Biochemist: A phenylalanine sits on a helix amid charged residues at this site on the RelE/StbE replicon stabilization toxin.

The target is: MIWIIVTKDEFERQFRDLTRKDKPLAERLAKAILKLEDNPYLGKPLSYDLSGLWSLRVGKYRIIYEINENEKKVILRAVSHRKKSY

The starting 74-residue minibinder is: QEPEHVLRPVTAPTRVDGIDYTALILLASSGFVTLLRLERNGENKTPPIIDVEARGDRLVVRDDRREFEIVLPQ

Predicted starting complex, target first:
Amino acid sequence: MIWIIVTKDEFERQFRDLTRKDKPLAERLAKAILKLEDNPYLGKPLSYDLSGLWSLRVGKYRIIYEINENEKKVILRAVSHRKKSY
Amino acid sequence: QEPEHVLRPVTAPTRVDGIDYTALILLASSGFVTLLRLERNGENKTPPIIDVEARGDRLVVRDDRREFEIVLPQ
């Protein structure tokens, strides 16, 4: 089953900002987005509550997205650097 | 009420150094675009990409050897 991928303006802005600084990142993110088109449950739910947000790890970055099962739609919300705890 | 932009993988024929490839790109209705891979005869031939930049109706791609263009589908 193929899901419809949509982006929001904030996601597109963050994607451009990160890939301007790390050019090889664009291809890695694009590949990850295609994986979500095939199976959006590859990521992890961000919380136990009703937020509905999911996270997919891409190296030291993560894609934040929503899954709309009724419309078979994946909504790309954000992409940002994963924080490391030390 | 933020708009949603449908993002689609699309293919575009591209010619690099006299050799024909099929480019697979991700393209959104907003005009957002990036390169996913370059194929020939069904095989992944994507070079090590250093830079990708949208310029008007095309995507300009640079690898460690050269710069080439992918004309975006309409």

How do they meet?

Structural biologist: Every structure and outcome here is computed, with no affinity measured. The binder's first strand pairs with the backbone of target Ile5 and Thr7. Its next two strands lie against target helices bearing that phenylalanine, Phe15, along with Glu12, Ala30 and Leu34.

Biochemist: Binder Glu4 rests on target Val6 and forms a salt bridge with Lys73, while binder Ile49 grazes target Pro24. Is binding impaired by Glu4→Phe with Ile49→Val?

Structural biologist: Yes, severely, in the prediction. No reliable bound arrangement emerges, so contacts cannot tell us which mutation is responsible. The starting design stays.

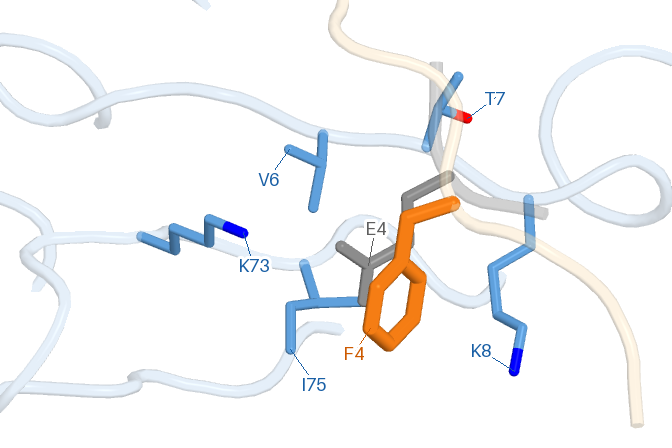
Glu4→Phe is shown with the old side chain gray, the new one orange, and target residues, including Val6 and Lys73, blue. Dashes in these pictures mark polar contacts in a single prediction; the text counts only contacts that most of the models share.

Biochemist: Binder Leu7 pairs with target Ile5 and nestles against Ile5, Thr7 and Ile33; binder Arg37 just reaches target Leu34. After Leu7→Lys and Arg37→Ala, how well does this variant bind?

Structural biologist: Probably far less well, with no dependable complex predicted, so both are dropped. Putting a charge among greasy side chains may be costly, though that mutation isn't isolated.

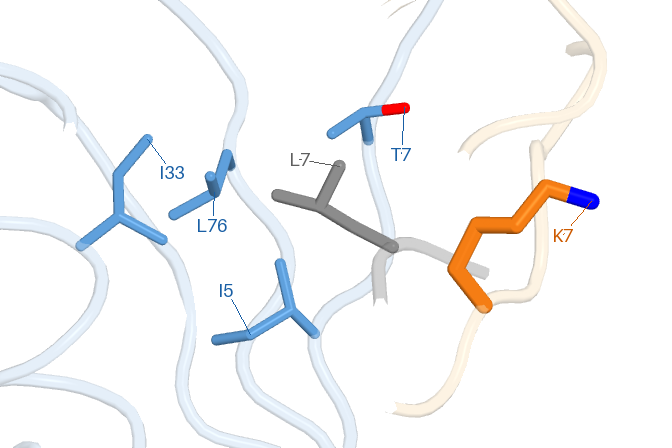
Leu7→Lys is shown with target Ile5, Thr7 and Ile33.

Biochemist: Binder His5 hydrogen-bonds to target Thr7 and Asp9, and binder Ala28 brushes target Thr7 and Glu12. Is the effect of His5→Tyr with Ala28→Ser on affinity positive, negative, or null?

Structural biologist: Positive, as modelled, making this the running best. Tyr5 keeps the backbone pairing and a bond to target Asp9 while lying against Lys8 and Asp9. Ser28 offers its hydroxyl to target Glu12. Either could explain the gain.

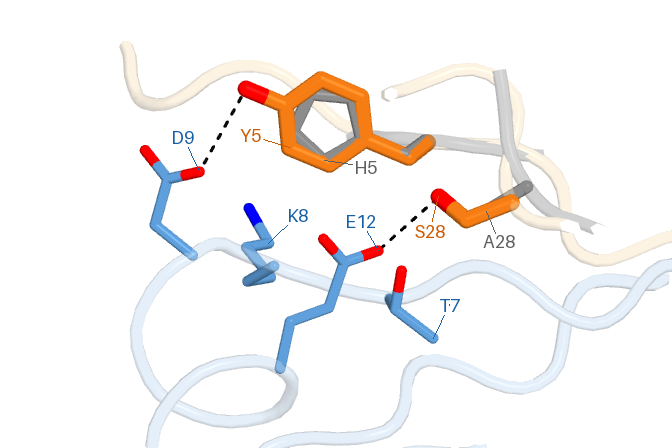
His5→Tyr and Ala28→Ser appear with target Thr7, Lys8, Asp9 and Glu12.

Biochemist: Is binding impaired by Ser28→Arg, which replaces that hydrogen-bond partner of target Glu12?

Structural biologist: Yes, it's predicted to weaken, so serine stays. Arginine makes a salt bridge with target Glu12 and reaches Phe15, but binder Leu26, Phe32 and Thr34 lose contacts. Its bulk probably disturbs the surrounding fit.

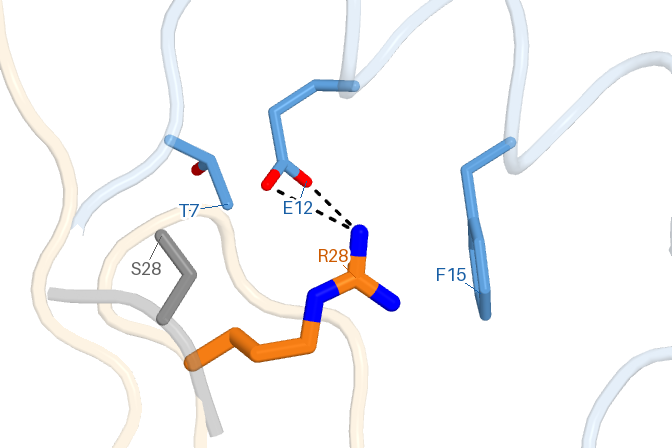
Ser28→Arg is shown with target Glu12 and Phe15.

Biochemist: Binder Tyr5 covers target Lys8 and Asp9, and binder Val6 skims the target's strand. After Tyr5→His and Val6→Ile, how well does it bind?

Structural biologist: Less well than the running best, by prediction, so neither is kept. Ile6 still only skims the strand, while histidine makes hydrogen bonds but lacks tyrosine's packing. That suggests the larger ring matters, without clearing isoleucine.

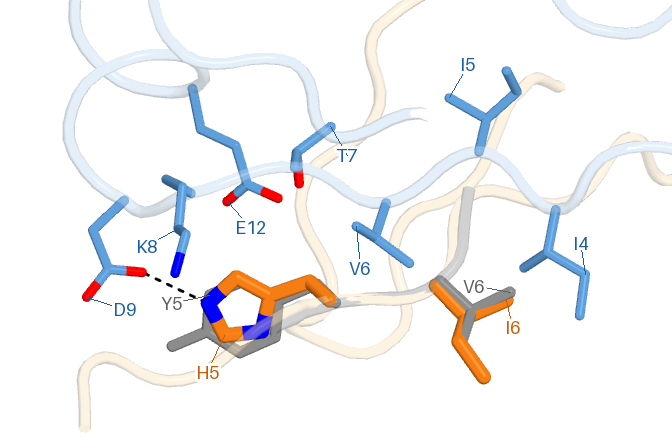
Tyr5→His and Val6→Ile appear with target Ile4 through Asp9.

Biochemist: Binder Ile50, in a loop, has no consistent contact with the target. Is the effect of Ile50→Tyr positive, negative, or null?

Structural biologist: Positive for predicted affinity, and it joins the running best. Tyr50 leans on target Lys23, and binder Asn44 gains a hydrogen bond to target Glu27. An aromatic ring suits lysine's long hydrocarbon stem, which plausibly extends the interface.

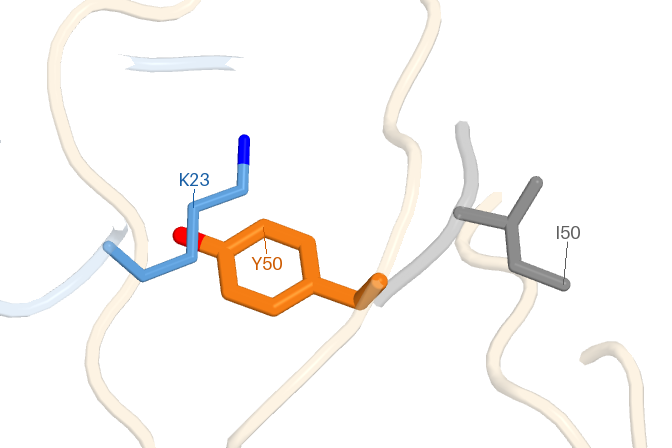
Ile50→Tyr is shown with target Lys23.

Biochemist: Binder Pro3 lightly touches target Thr7, Lys8 and Asp9, while binder Leu7 sits on target Ile5 and Thr7. Do Pro3→Leu and Leu7→Met impair binding?

Structural biologist: Yes, computed binding falls, and both are discarded. Leu3 remains peripheral. Met7 keeps the backbone pairing, but its side chain leaves target Ile5 for Phe11 and Glu12, and binder Tyr5, Phe32 and Thr34 lose contacts. That rearrangement may hurt, as may losing proline's stiffness.

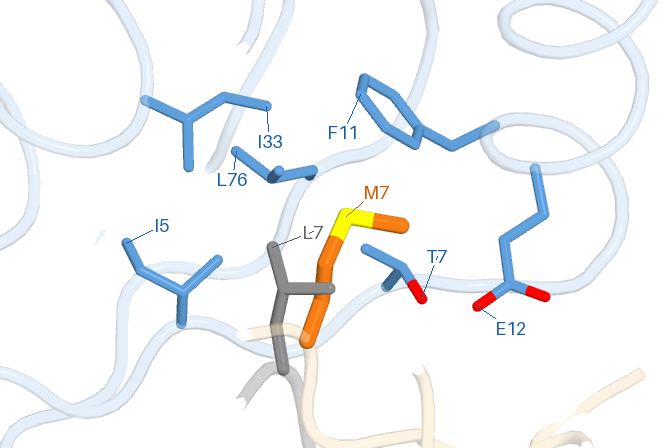
Leu7→Met appears with target Ile5, Thr7, Phe11 and Glu12.

Biochemist: Binder Ser30 hydrogen-bonds to target Glu12 from a loop. After Ser30→Asn, how well does the variant bind?

Structural biologist: It's expected to bind about as well as before. Asparagine also bonds to Glu12, so either small donor seems adequate. The running best retains serine.

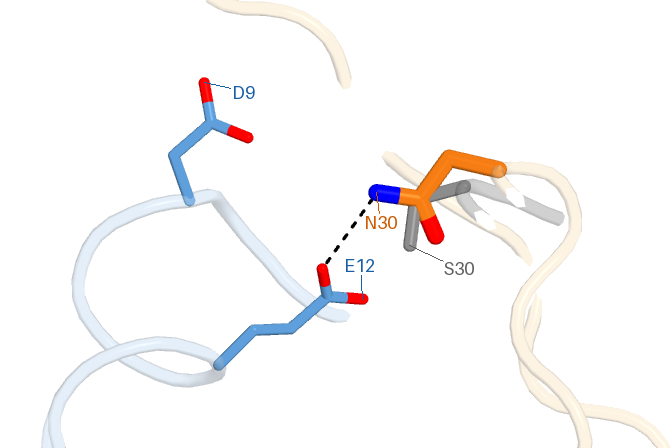
Ser30→Asn is shown with target Asp9 and Glu12.

Biochemist: Binder Thr34, on the third strand, touches target Phe15. Is the effect of Thr34→Phe positive, negative, or null?

Structural biologist: Positive in the prediction, so it carries forward. The ring meets target Thr7, Phe11, Glu12 and Phe15. It likely fills space between the target's strand and helix that threonine cannot, gaining aromatic neighbours.

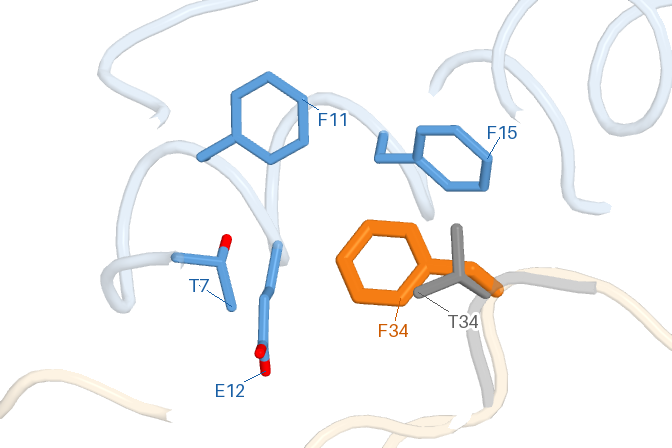
Thr34→Phe appears with target Thr7, Phe11, Glu12 and Phe15.

Biochemist: Binder Pro9, on the first strand, rests against target Leu34. Is binding impaired by Pro9→Ala?

Structural biologist: Yes, predicted binding drops sharply, and proline stays. Alanine still touches Leu34, but binder Tyr5 and Phe34 lose their packing against target Thr7, and binder Leu26 leaves target Ala30. Proline's constrained backbone may position the sheet.

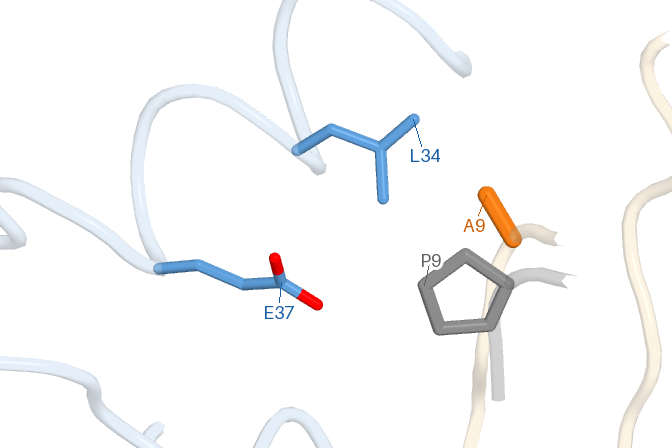
Pro9→Ala is shown with target Leu34 and Glu37.

Biochemist: Binder Tyr5 now lies along target Thr7, Lys8 and Asp9, and binder Leu26, on the second strand, contacts target Ala30. After Tyr5→Arg and Leu26→Phe, how well does it bind?

Structural biologist: Far less well, as modelled, so neither survives. Arg5 trades packing for salt bridges to target Asp9 and Glu12. Phe26 spreads over target Ala30, Ile33 and Leu34. Exposed charge pairs may poorly replace the ring, or phenylalanine may crowd the helix.

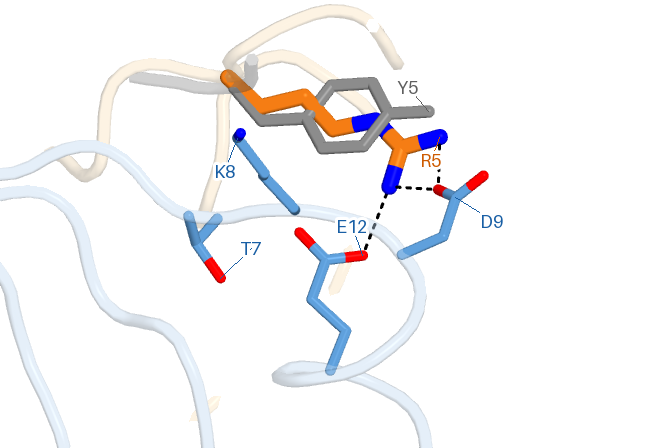
Tyr5→Arg appears with target Thr7, Lys8, Asp9 and Glu12.

Biochemist: Binder Leu7 contacts target Ile5, and binder Phe32 reaches from a loop across target Glu12, Phe15 and Arg16. Is the effect of Leu7→Ile with Phe32→Lys positive, negative, or null?

Structural biologist: Strongly negative for computed affinity; the running best stands. Ile7 preserves the pairing and touches target Ile5 and Thr7. Lys32 retains only target Glu12, and binder Tyr50 loses target Lys23. Losing aromatic cover over Phe15 is a likely cause, though isoleucine could contribute.

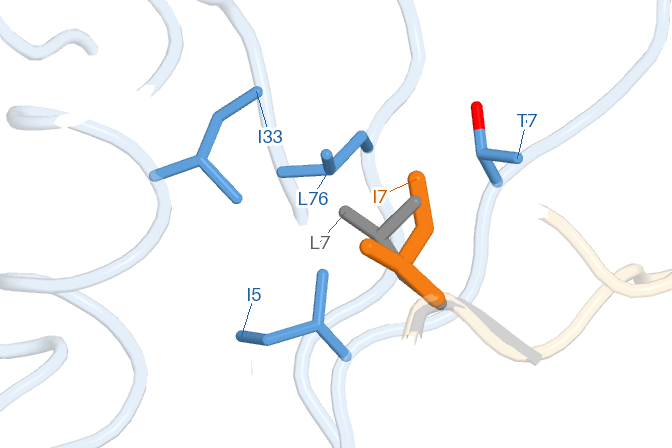
Leu7→Ile is shown with target Ile5, Thr7 and Ile33.

Biochemist: Does Pro9→Tyr, at the binder's contact with target Leu34, impair binding?

Structural biologist: Yes, the predicted loss is large, and proline remains. Tyrosine still meets Leu34, but the same packing against target Thr7 and Ala30 disappears as with alanine. Similar damage from small and large replacements points to proline's geometry.

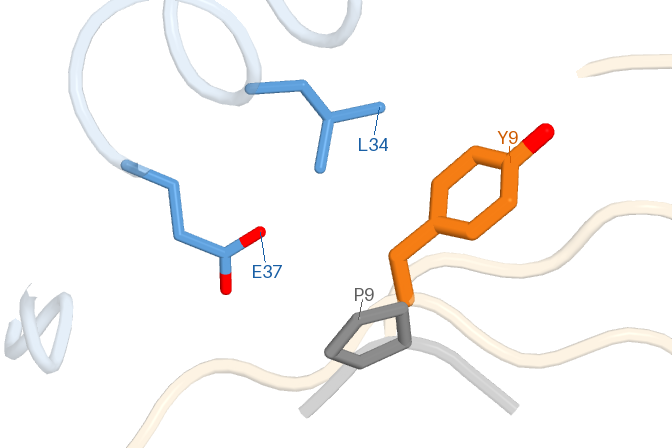
Pro9→Tyr appears with target Leu34 and Glu37.

Biochemist: Binder Leu35, on the third strand, lies against target Ala26, Glu27 and Ala30, while binder Ile49 has no lasting target partner. After Leu35→Asp and Ile49→Asp, how well does it bind?

Structural biologist: Better, according to the prediction, and this becomes the running best. Asp35 still touches target Glu27 and Ala30, and Asp49 finds no steady partner. The contacts don't explain the gain, particularly with an acid beside Glu27.

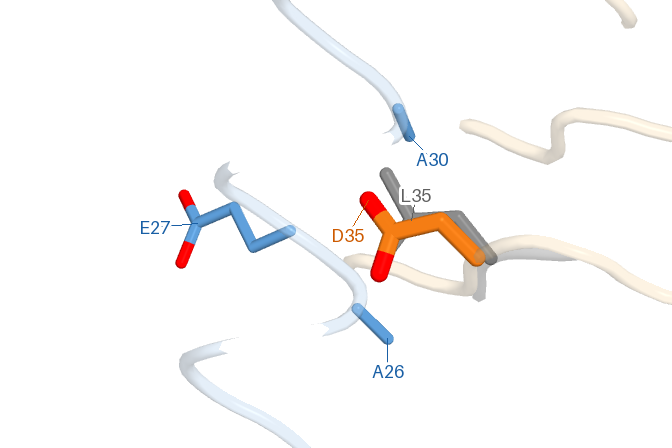
Leu35→Asp is shown with target Ala26, Glu27 and Ala30.

Biochemist: Binder Pro9 now only grazes target Leu34, and binder Phe34 contacts target Thr7, Phe11, Glu12 and Phe15. Is the effect of Pro9→Val with Phe34→Asn positive, negative, or null?

Structural biologist: Negative by a wide predicted margin, so both are dropped. Val9 presses on target Leu34. Asn34 hydrogen-bonds to target Lys23 but keeps only Phe15 of the ring's partners. Given the earlier single mutations, both changes probably hurt.

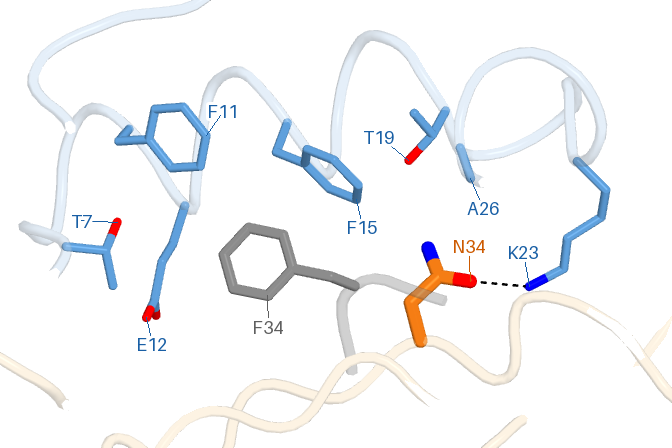
Phe34→Asn appears with target Phe11, Phe15 and Lys23.

Biochemist: Binder Glu4 still contacts target Val6 and Lys73, and binder Asp35 touches target Glu27 and Ala30. Is binding impaired by Glu4→Trp with Asp35→Asn?

Structural biologist: No, predicted binding is roughly preserved, and the running best is unchanged. Trp4 rests on target Val6 without the salt bridge, while Asn35 adds a hydrogen bond to target Glu27's backbone. The bridge may be dispensable, or the mutations may offset each other.

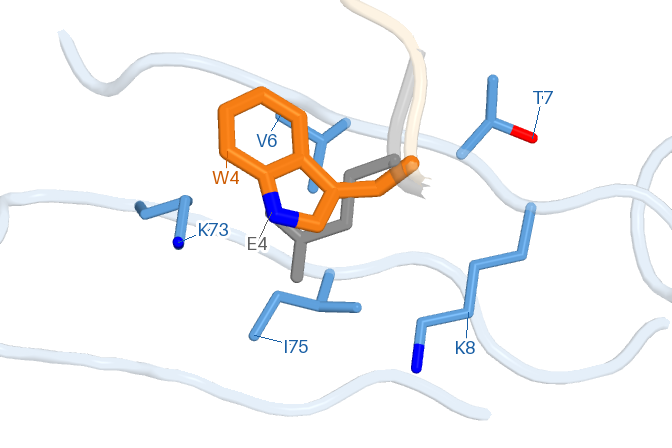
Glu4→Trp is shown with target Val6 and Lys73.

Biochemist: Which design comes out best overall?

Structural biologist: The one carrying His5→Tyr, Ala28→Ser, Thr34→Phe, Leu35→Asp, Ile49→Asp and Ile50→Tyr. It is predicted to bind far better than the start, with a confidently modelled interface.

Its sequence is: QEPEYVLRPVTAPTRVDGIDYTALILLSSSGFVFDLRLERNGENKTPPDYDVEARGDRLVVRDDRREFEIVLPQ

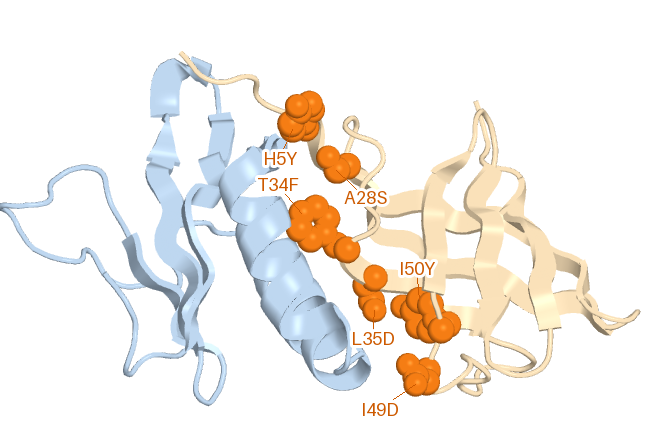
The final complex shows the target pale blue and the binder pale orange, with side chains that differ from the start as orange spheres.

Biochemist: What does this target want from a binder?

Structural biologist: The predictions favor a strand paired with target Ile5 and Thr7, carrying tyrosine at binder position 5, leucine at 7 and proline at 9. They favor aromatic rings at binder positions 32 and 34 around target Phe15, and at 50 against target Lys23. Small hydrogen-bond donors at binder positions 28 and 30 suit target Glu12, while binder Leu26 covers target Ala30 and Leu34. The aspartates at binder positions 35 and 49 are supported only as a pair.

They argue against replacing binder Pro9, giving up the interface rings, or disturbing packing to gain a salt bridge, as arginine at 28 appears to do. The preferences at 5, 7, 26 and 32 are less certain, since they rest on paired mutations.